Student: The target is a bacterial 4Fe4S-binding SPASM domain-containing protein: MSRRPPCAGLWNTPMVHVDGDLTTCCLDEHLENRLGNLREHSLAELWEGETIQRWRLAQVEGRFEDSGPLCTRCNWQSAGAYPPDKVQAWLRRFRDRHGS

The starting design is a nanobody: QVQLVESGGGLVRTGGSLRLSCAASGSDDIFALMKWYRQAPGLQREWIATIYLSGIVKYASSVEGRFTGSRENEETVYLYLNNLEPEDTAVYYCEVFSLAEYRYYWGQGTQVTVSS

Here is the predicted structure of the unmutated complex.
Amino acid sequence: MSRRPPCAGLWNTPMVHVDGDLTTCCLDEHLENRLGNLREHSLAELWEGETIQRWRLAQVEGRFEDSGPLCTRCNWQSAGAYPPDKVQAWLRRFRDRHGS
Amino acid sequence: QVQLVESGGGLVRTGGSLRLSCAASGSDDIFALMKWYRQAPGLQREWIATIYLSGIVKYASSVEGRFTGSRENEETVYLYLNNLEPEDTAVYYCEVFSLAEYRYYWGQGTQVTVSS
């Protein structure tokens, strides 16, 4: 069984619903991966916030049950993967910020 | 080329303790997880623990409460073996997964022998 890669959507796909709710996936019909509302917070605050960073780390670690709730039901073999070199760059920035 | 070196094995009596180490080298990659396995003679390799970069550690039920995993940094993890029993006798291996190469790497292992 192939190891599931981190989903590119968590880095590349800030999806905004009509009411300003931000999610990580265009298939998130019911806002299971809701990060917040752009009427109340900036995109930068939400897309670089603690919640999505926790979800990103969980996916990089292969702990999808601890990432965005929608992602546990995803047809991930059809989804775009975040490239390994970008994962490494993200990990280096994450390490520098958190002293890991 | 990724190289893994396990160390810290040895001979201890029942009830004793050991600290195993695993160090990764030969790559600038950050490994998001490092795993411990063991293999006793004539048995299949058994997963023992997964140590995540986040600091989360997951354990096999057979060792939970007796073994403790920790990560010193992105290249080095420890496995503390406490209250050792003869059934813990095995070669202990660490494993990393390289996302860049999409493959696993293993060390040569370190022998743990628990005497009655």
């Amino acid at each position: 069984m192939s190891r599931r890669p981190p989903c590119a959507g968590l880095w590349n796909t800030p999806m905004v619903h009509v009411d300003g709710d931000l999610t990580t996936c265009c298939l998130d019909e019911h806002l299971e991966n809701r990060l917040g509302n752009l009427r109340e917070h900036s995109l930068a605050e939400l897309w670089e916030g603690e919640t999505i960073q926790r979800w990103r780390l969980a996916q990089v670690e292969g702990r999808f049950e601890d990432s965005g709730p929608l992602c546990t039901r995803c047809n991930w073999q059809s989804a775009g993967a975040y490239p390994p070199d970008k994962v490494q760059a993200w990990l280096r920035r994450f390490r520098d910020r958190h002293g890991s | 080329q990724v190289q893994l070196v396990e160390s810290g094995g040895g001979l201890v009596r029942t009830g004793g303790s050991l600290r195993l180490s695993c160090a990764a080298s030969g790559s600038d990659d950050i490994f998001a997880l490092m795993k411990w396995y063991r293999q006793a003679p004539g048995l299949q390799r058994e997963w023992i623990a997964t140590i995540y970069l986040s600091g989360i550690v997951k354990y096999a039920s057979s060792v939970e409460g007796r073994f403790t995993g920790s990560r010193e940094n992105e290249e080095t993890v420890y496995l503390y073996l406490n209250n050792l029993e003869p059934e813990d006798t095995a070669v202990y291996y660490c494993e990393v997964f390289s996302l860049a190469e999409y493959r696993y790497y293993w060390g040569q292992g370190t022998q743990v022998t628990v005497s009655s």

How does it sit on the target?

Tutor: All the structures and binding outcomes here are computed rather than measured. Residues are numbered sequentially along each chain, not by an antibody scheme.

In the binder's CDR1, D29 and I30 meet a target helix at Q88, with I30 also reaching its L91 and R92. Binder A32 rests against target V60 and E61, and binder L33 against that same glutamate. In CDR2, L53 and S54 hydrogen-bond to target E61, Y52 lies against target E61 and R63, and I56 also meets that arginine. Salt bridges join binder K58 to target E65 and framework E74 to target R95. CDR3 contacts target R3 through F97 and Y102.

Student: Is the F97Y mutant a stronger binder?

Tutor: No, it is predicted to bind about as well. Either ring lies against target R3, so the added hydroxyl brings no evident gain, and binder Y102 loses its contacts with that arginine. The starting sequence remains the working design, on which the next substitution is made.

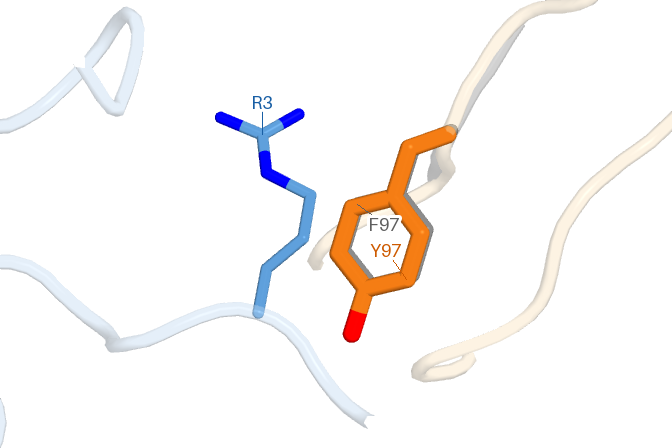
F97Y beside target R3, with the old side chain gray, the new one orange and the target's residues blue. Throughout, dashed lines are the polar contacts of just the one model drawn; the description keeps to bonds found in a majority of the models.

Student: Would S54K hurt the binder's grip?

Tutor: Yes, it is expected to weaken binding. The CDR2 serine hydrogen-bonds to target E61 through both backbone and side chain. Lysine instead lies against target L57 and F94, and binder A32 loses its packing. That seems a poor exchange for short, directional bonds to a carboxylate.

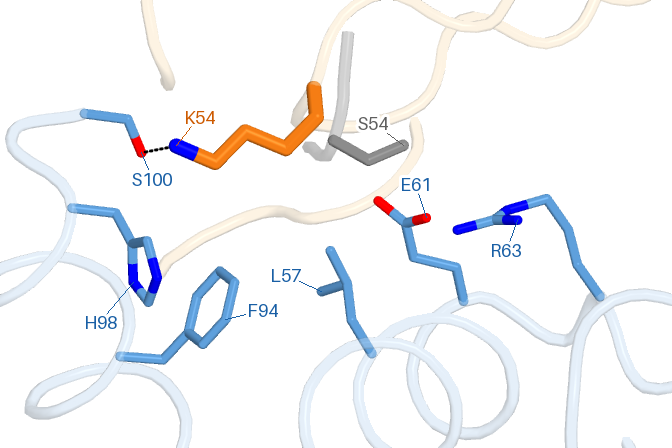
S54K with target residues including L57, E61 and F94.

Student: Does the mutant with L33D and L99I outperform the working design?

Tutor: It does in the predictions, and both substitutions are carried forward. In CDR1, leucine against target E61 gives way to an aspartate that forms a salt bridge with target R3. In CDR3, isoleucine settles against target P84 and V87, which leucine only grazed. Charge pairing and closer hydrophobic fit could both contribute; this mutant cannot separate them.

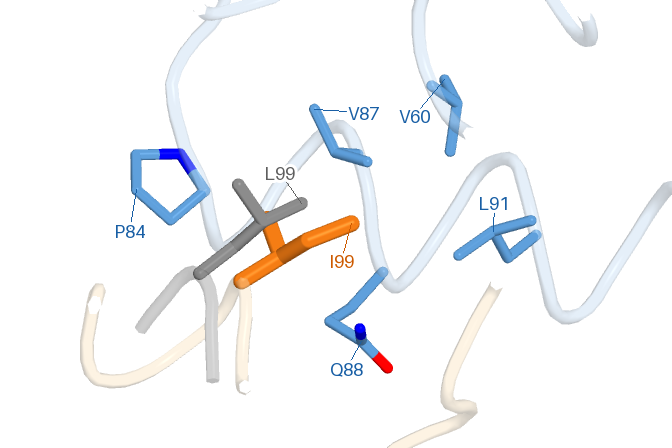
L99I among target V60, P84, V87, Q88 and L91.

Student: Say whether Y52R together with F97I hurts or helps.

Tutor: It hurts predicted binding badly. The original rings lie against target E61, R63 and R3, but the mutant cannot be placed reliably, so there are no new contacts to interpret. An arginine near target R63 might be repelled, though neither substitution can be singled out.

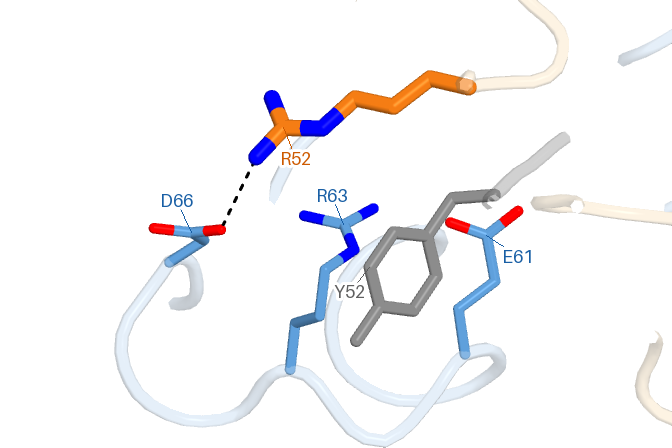
Y52R with target E61, R63 and D66.

Student: Is Y102L a stronger binder?

Tutor: No, its modelled binding is about the same, and it is not kept. This CDR3 position trades a hydrogen bond to the backbone of target R3 for packing against target P84. Either the two balance out, or the tyrosine's bond is worth little.

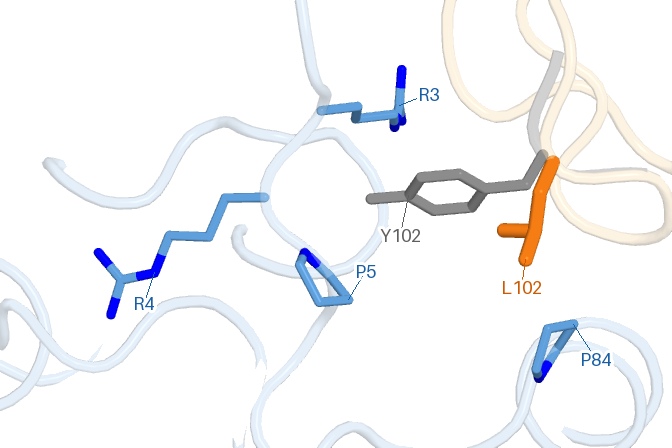
Y102L near target R3, R4, P5 and P84.

Student: Would D33N loosen the grip?

Tutor: Yes, predicted binding weakens. Asparagine is close to aspartate in size but neutral, and it replaces the salt bridge to target R3 with a hydrogen bond to the backbone of target E61. This suggests that the charge matters.

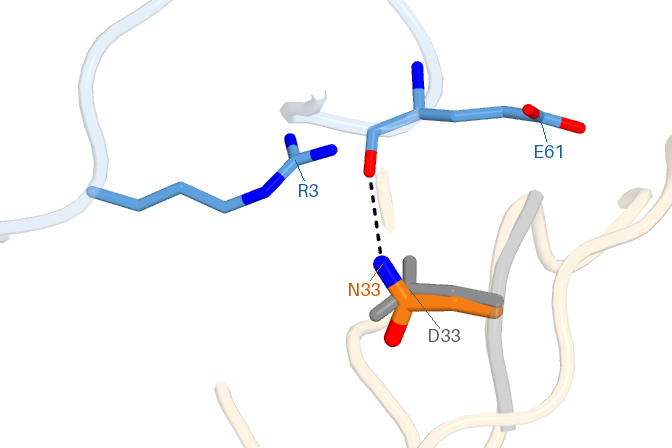
D33N with target R3 and E61.

Student: Is it fair to say that Y102G outperforms the working design?

Tutor: Yes, it is predicted to bind better, and it joins the working design. The tyrosine's hydrogen bond to the backbone of target R3 disappears, and glycine makes no steady contact here, so the contacts don't explain the gain. Glycine may let CDR3 adopt a more comfortable shape than tyrosine or leucine allows.

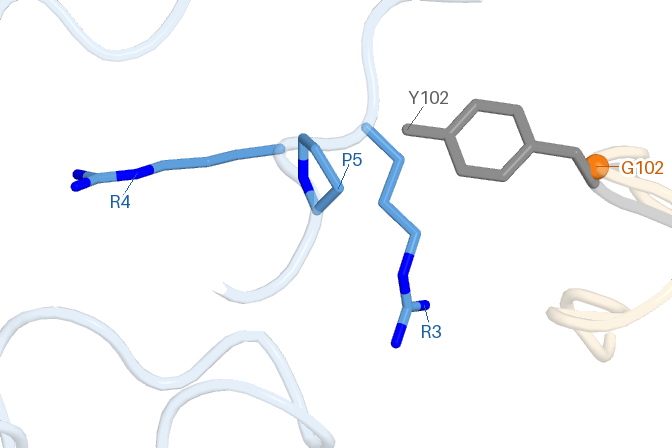
Y102G beside target R3, R4 and P5.

Student: Does combining D28H and I99L hurt or help?

Tutor: It hurts computed binding. Binder position 28, in CDR1, only skims the target with either residue. Leucine at 99 leaves target P84 and V87 for Q88, and binder I30 loses its backbone hydrogen bond to that glutamine. A poorer fit at 99 is plausible, but the histidine may share the blame.

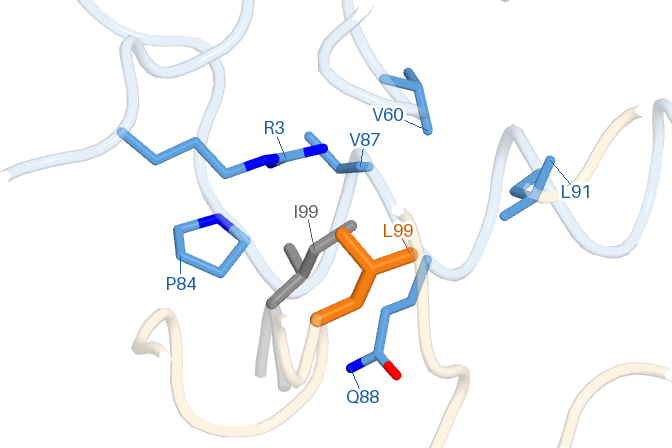
I99L with target residues including P84, V87 and Q88.

Student: Is the mutant with Y52S and R103W a stronger binder?

Tutor: No, it is predicted to be far weaker, with no dependable bound arrangement. Serine removes the ring that lies against target E61 and R63, while tryptophan adds bulk at a CDR3 position that had no lasting target contact. Either could be responsible.

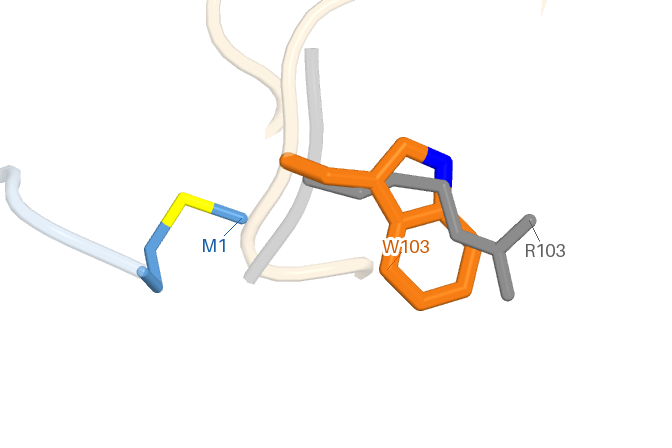
R103W near target M1, with the mutant laid onto the earlier design's pose.

Student: Would Y52M alone hurt the grip?

Tutor: Yes, it is expected to weaken binding greatly. Again no trustworthy pose emerges, and this time a single substitution is responsible. Methionine is hydrophobic but flexible, so the tyrosine's flat ring or its hydroxyl probably supplies something important against target E61 and R63. Losing it could also account for both double mutants that changed this position.

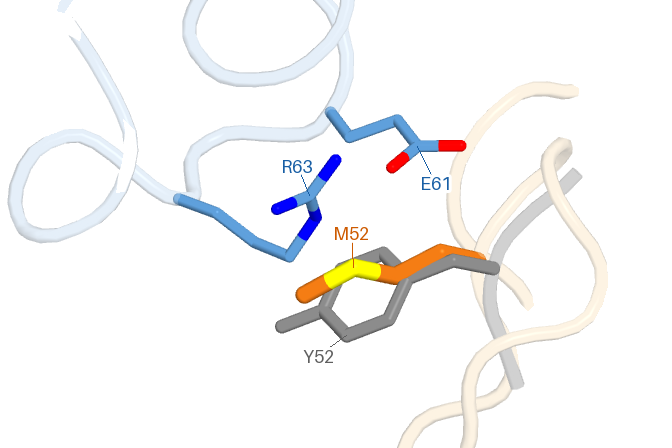
Y52M with target E61 and R63, with the mutant laid onto the earlier design's pose.

Student: Does I99V outperform the working design?

Tutor: No, it underperforms in the predictions. Valine, one carbon smaller, keeps target V87 but exchanges P84 for Q88. CDR1 contacts also change: binder D28 gains a salt bridge to target R92, while binder I30 loses its backbone hydrogen bond. Isoleucine's particular shape seems to suit this stretch of helix.

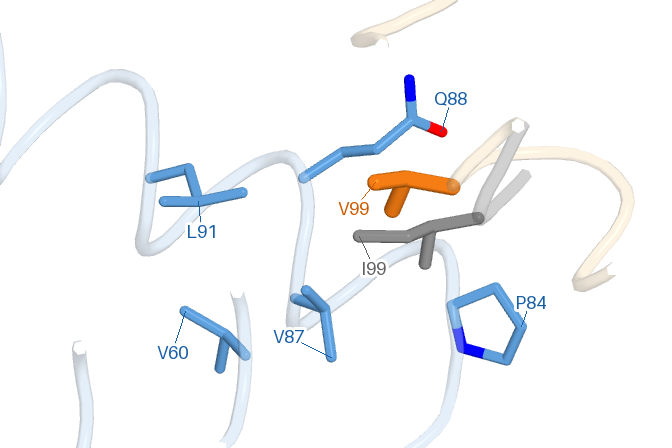
I99V among target V60, P84, V87, Q88 and L91.

Student: Say whether F97Q hurts or helps.

Tutor: It hurts predicted binding. Phenylalanine offers target R3 a broad face to lie against, whereas glutamine hardly reaches it. A polar side chain may take up room here while giving little back.

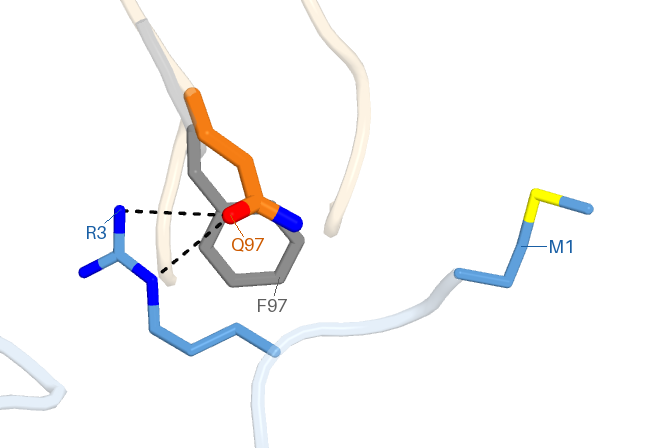
F97Q beside target M1 and R3.

Student: Is D33L, which restores the starting residue, a stronger binder?

Tutor: No, its modelled binding is far weaker. Leucine returns to resting against target E61, and the salt bridge with target R3 is gone. This isolates one half of the earlier pair, L33D and L99I, and supports a major role for the aspartate.

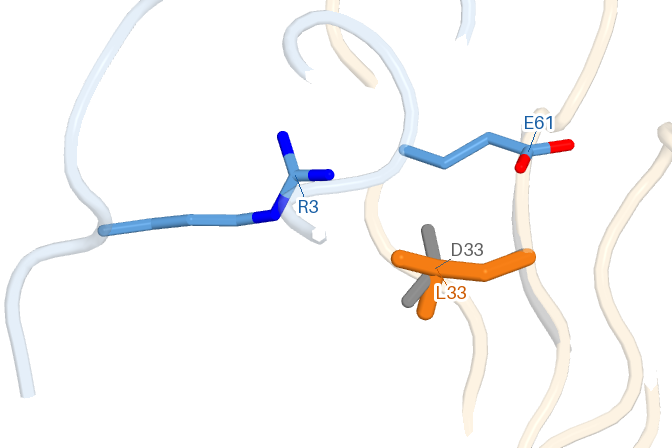
D33L with target R3 and E61.

Student: Would A32L hurt the binder's hold?

Tutor: Yes, the predicted loss is large. Alanine fits closely against target V60 and E61, while leucine only brushes target R3, V60 and L91. Binder I30 and L53 also lose their backbone hydrogen bonds to target Q88 and E61, respectively. The larger side chain probably props the surfaces apart.

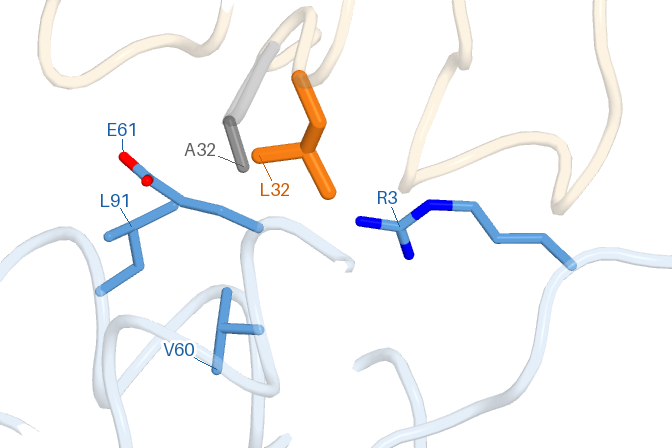
A32L among target R3, V60, E61 and L91.

Student: Does A32L combined with D33N outperform the working design?

Tutor: No, it is predicted to fall far short. It replaces both the alanine against target V60 and E61 and the charge paired with target R3, and no reliable complex emerges. Each substitution is unfavorable alone, and nothing suggests that one rescues the other.

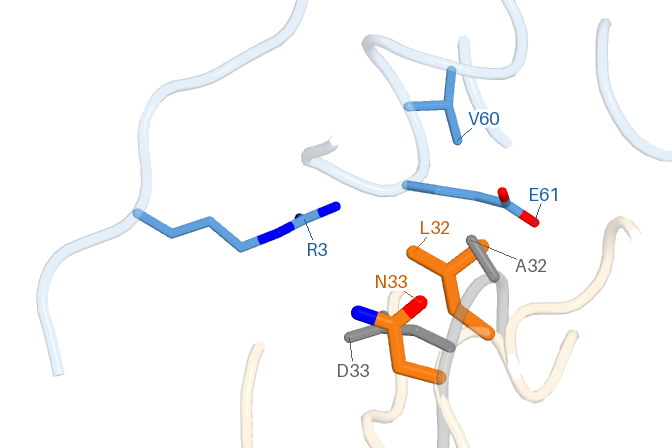
A32L and D33N with target R3, V60 and E61.

Student: Does F97G hurt or help?

Tutor: It helps predicted binding and enters the working design. Glycine gives up nearly all of the ring's contact with target R3. Elsewhere, binder I30 and I99 gain packing against target Q88, and binder L53 against target R95, although some CDR1 contacts are lost, including the backbone hydrogen bond of I30. Perhaps removing the side chain lets the loops resettle, whereas glutamine sacrifices aromatic packing without freeing the space.

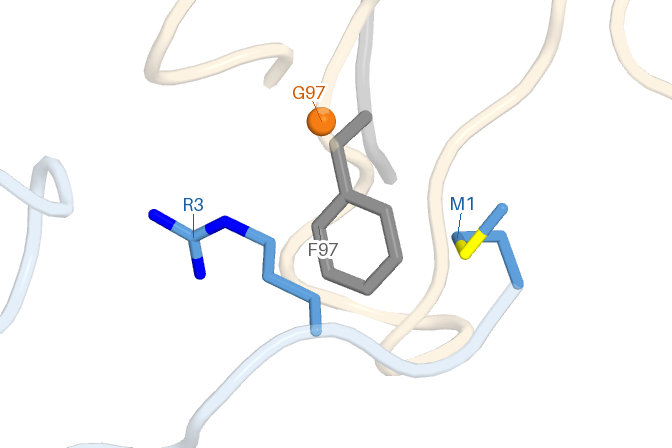
F97G beside target M1 and R3.

Student: Is A100L a stronger binder?

Tutor: No, it is expected to bind about as well, so alanine stays. That CDR3 alanine lies at the fringe of target P84 and Q88. Leucine makes fuller contact with the glutamine, and binder D28 and I30 gain backbone hydrogen bonds to the same helix. Extra contacts need not add up to a better design.

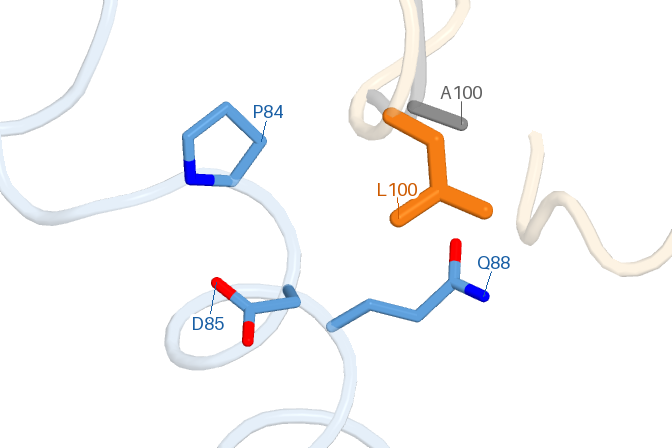
A100L near target P84, D85 and Q88.

Student: Would D33N hurt the grip now that both CDR3 glycines are in place?

Tutor: Yes, predicted binding drops sharply, more than before. The salt bridge to target R3 again gives way to a hydrogen bond with the backbone of target E61. This time backbone-to-backbone bonds also vanish, between binder G102 and target R3 and between binder Y104 and target M1. The aspartate may hold the start of the target chain where CDR3 can pair with it.

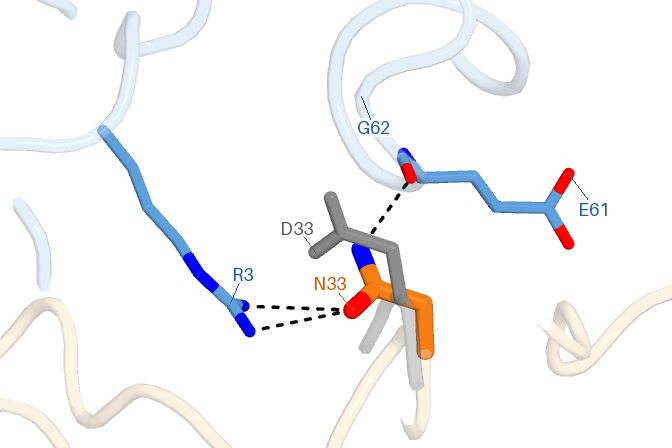
D33N with target R3, E61 and G62.

Student: Which design comes out best overall?

Tutor: The one carrying L33D, F97G, L99I and Y102G, which is predicted to bind far better than the start and has a confidently modelled interface: QVQLVESGGGLVRTGGSLRLSCAASGSDDIFADMKWYRQAPGLQREWIATIYLSGIVKYASSVEGRFTGSRENEETVYLYLNNLEPEDTAVYYCEVGSIAEGRYYWGQGTQVTVSS

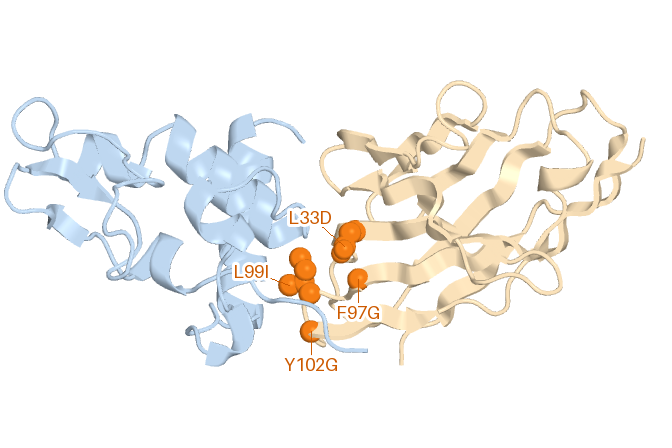
The whole final complex, with the target pale blue, the binder pale orange and the side chains that differ from the start as orange spheres.

Student: So what does this target want from a binder?

Tutor: The predictions favor a negative charge at binder position 33, facing target R3. Around target E61, they favor a small alanine at 32, tyrosine at 52 and a hydrogen-bonding serine at 54. In CDR3, they prefer isoleucine at 99, against the target helix near V87, and glycine at 97 and 102, where room or flexibility may help the loop's backbone pair with the target's.

Binder I30 and L53 add hydrophobic packing along that helix, while binder K58 forms salt bridges with target E65 and D66, and binder E74 with target R95. No mutant tests those positions.

The predictions argue most strongly against neutralizing binder D33, replacing Y52 or putting bulk at A32. They also disfavor lysine at 54, glutamine at 97 and valine at 99, and show no benefit from leucine at 100.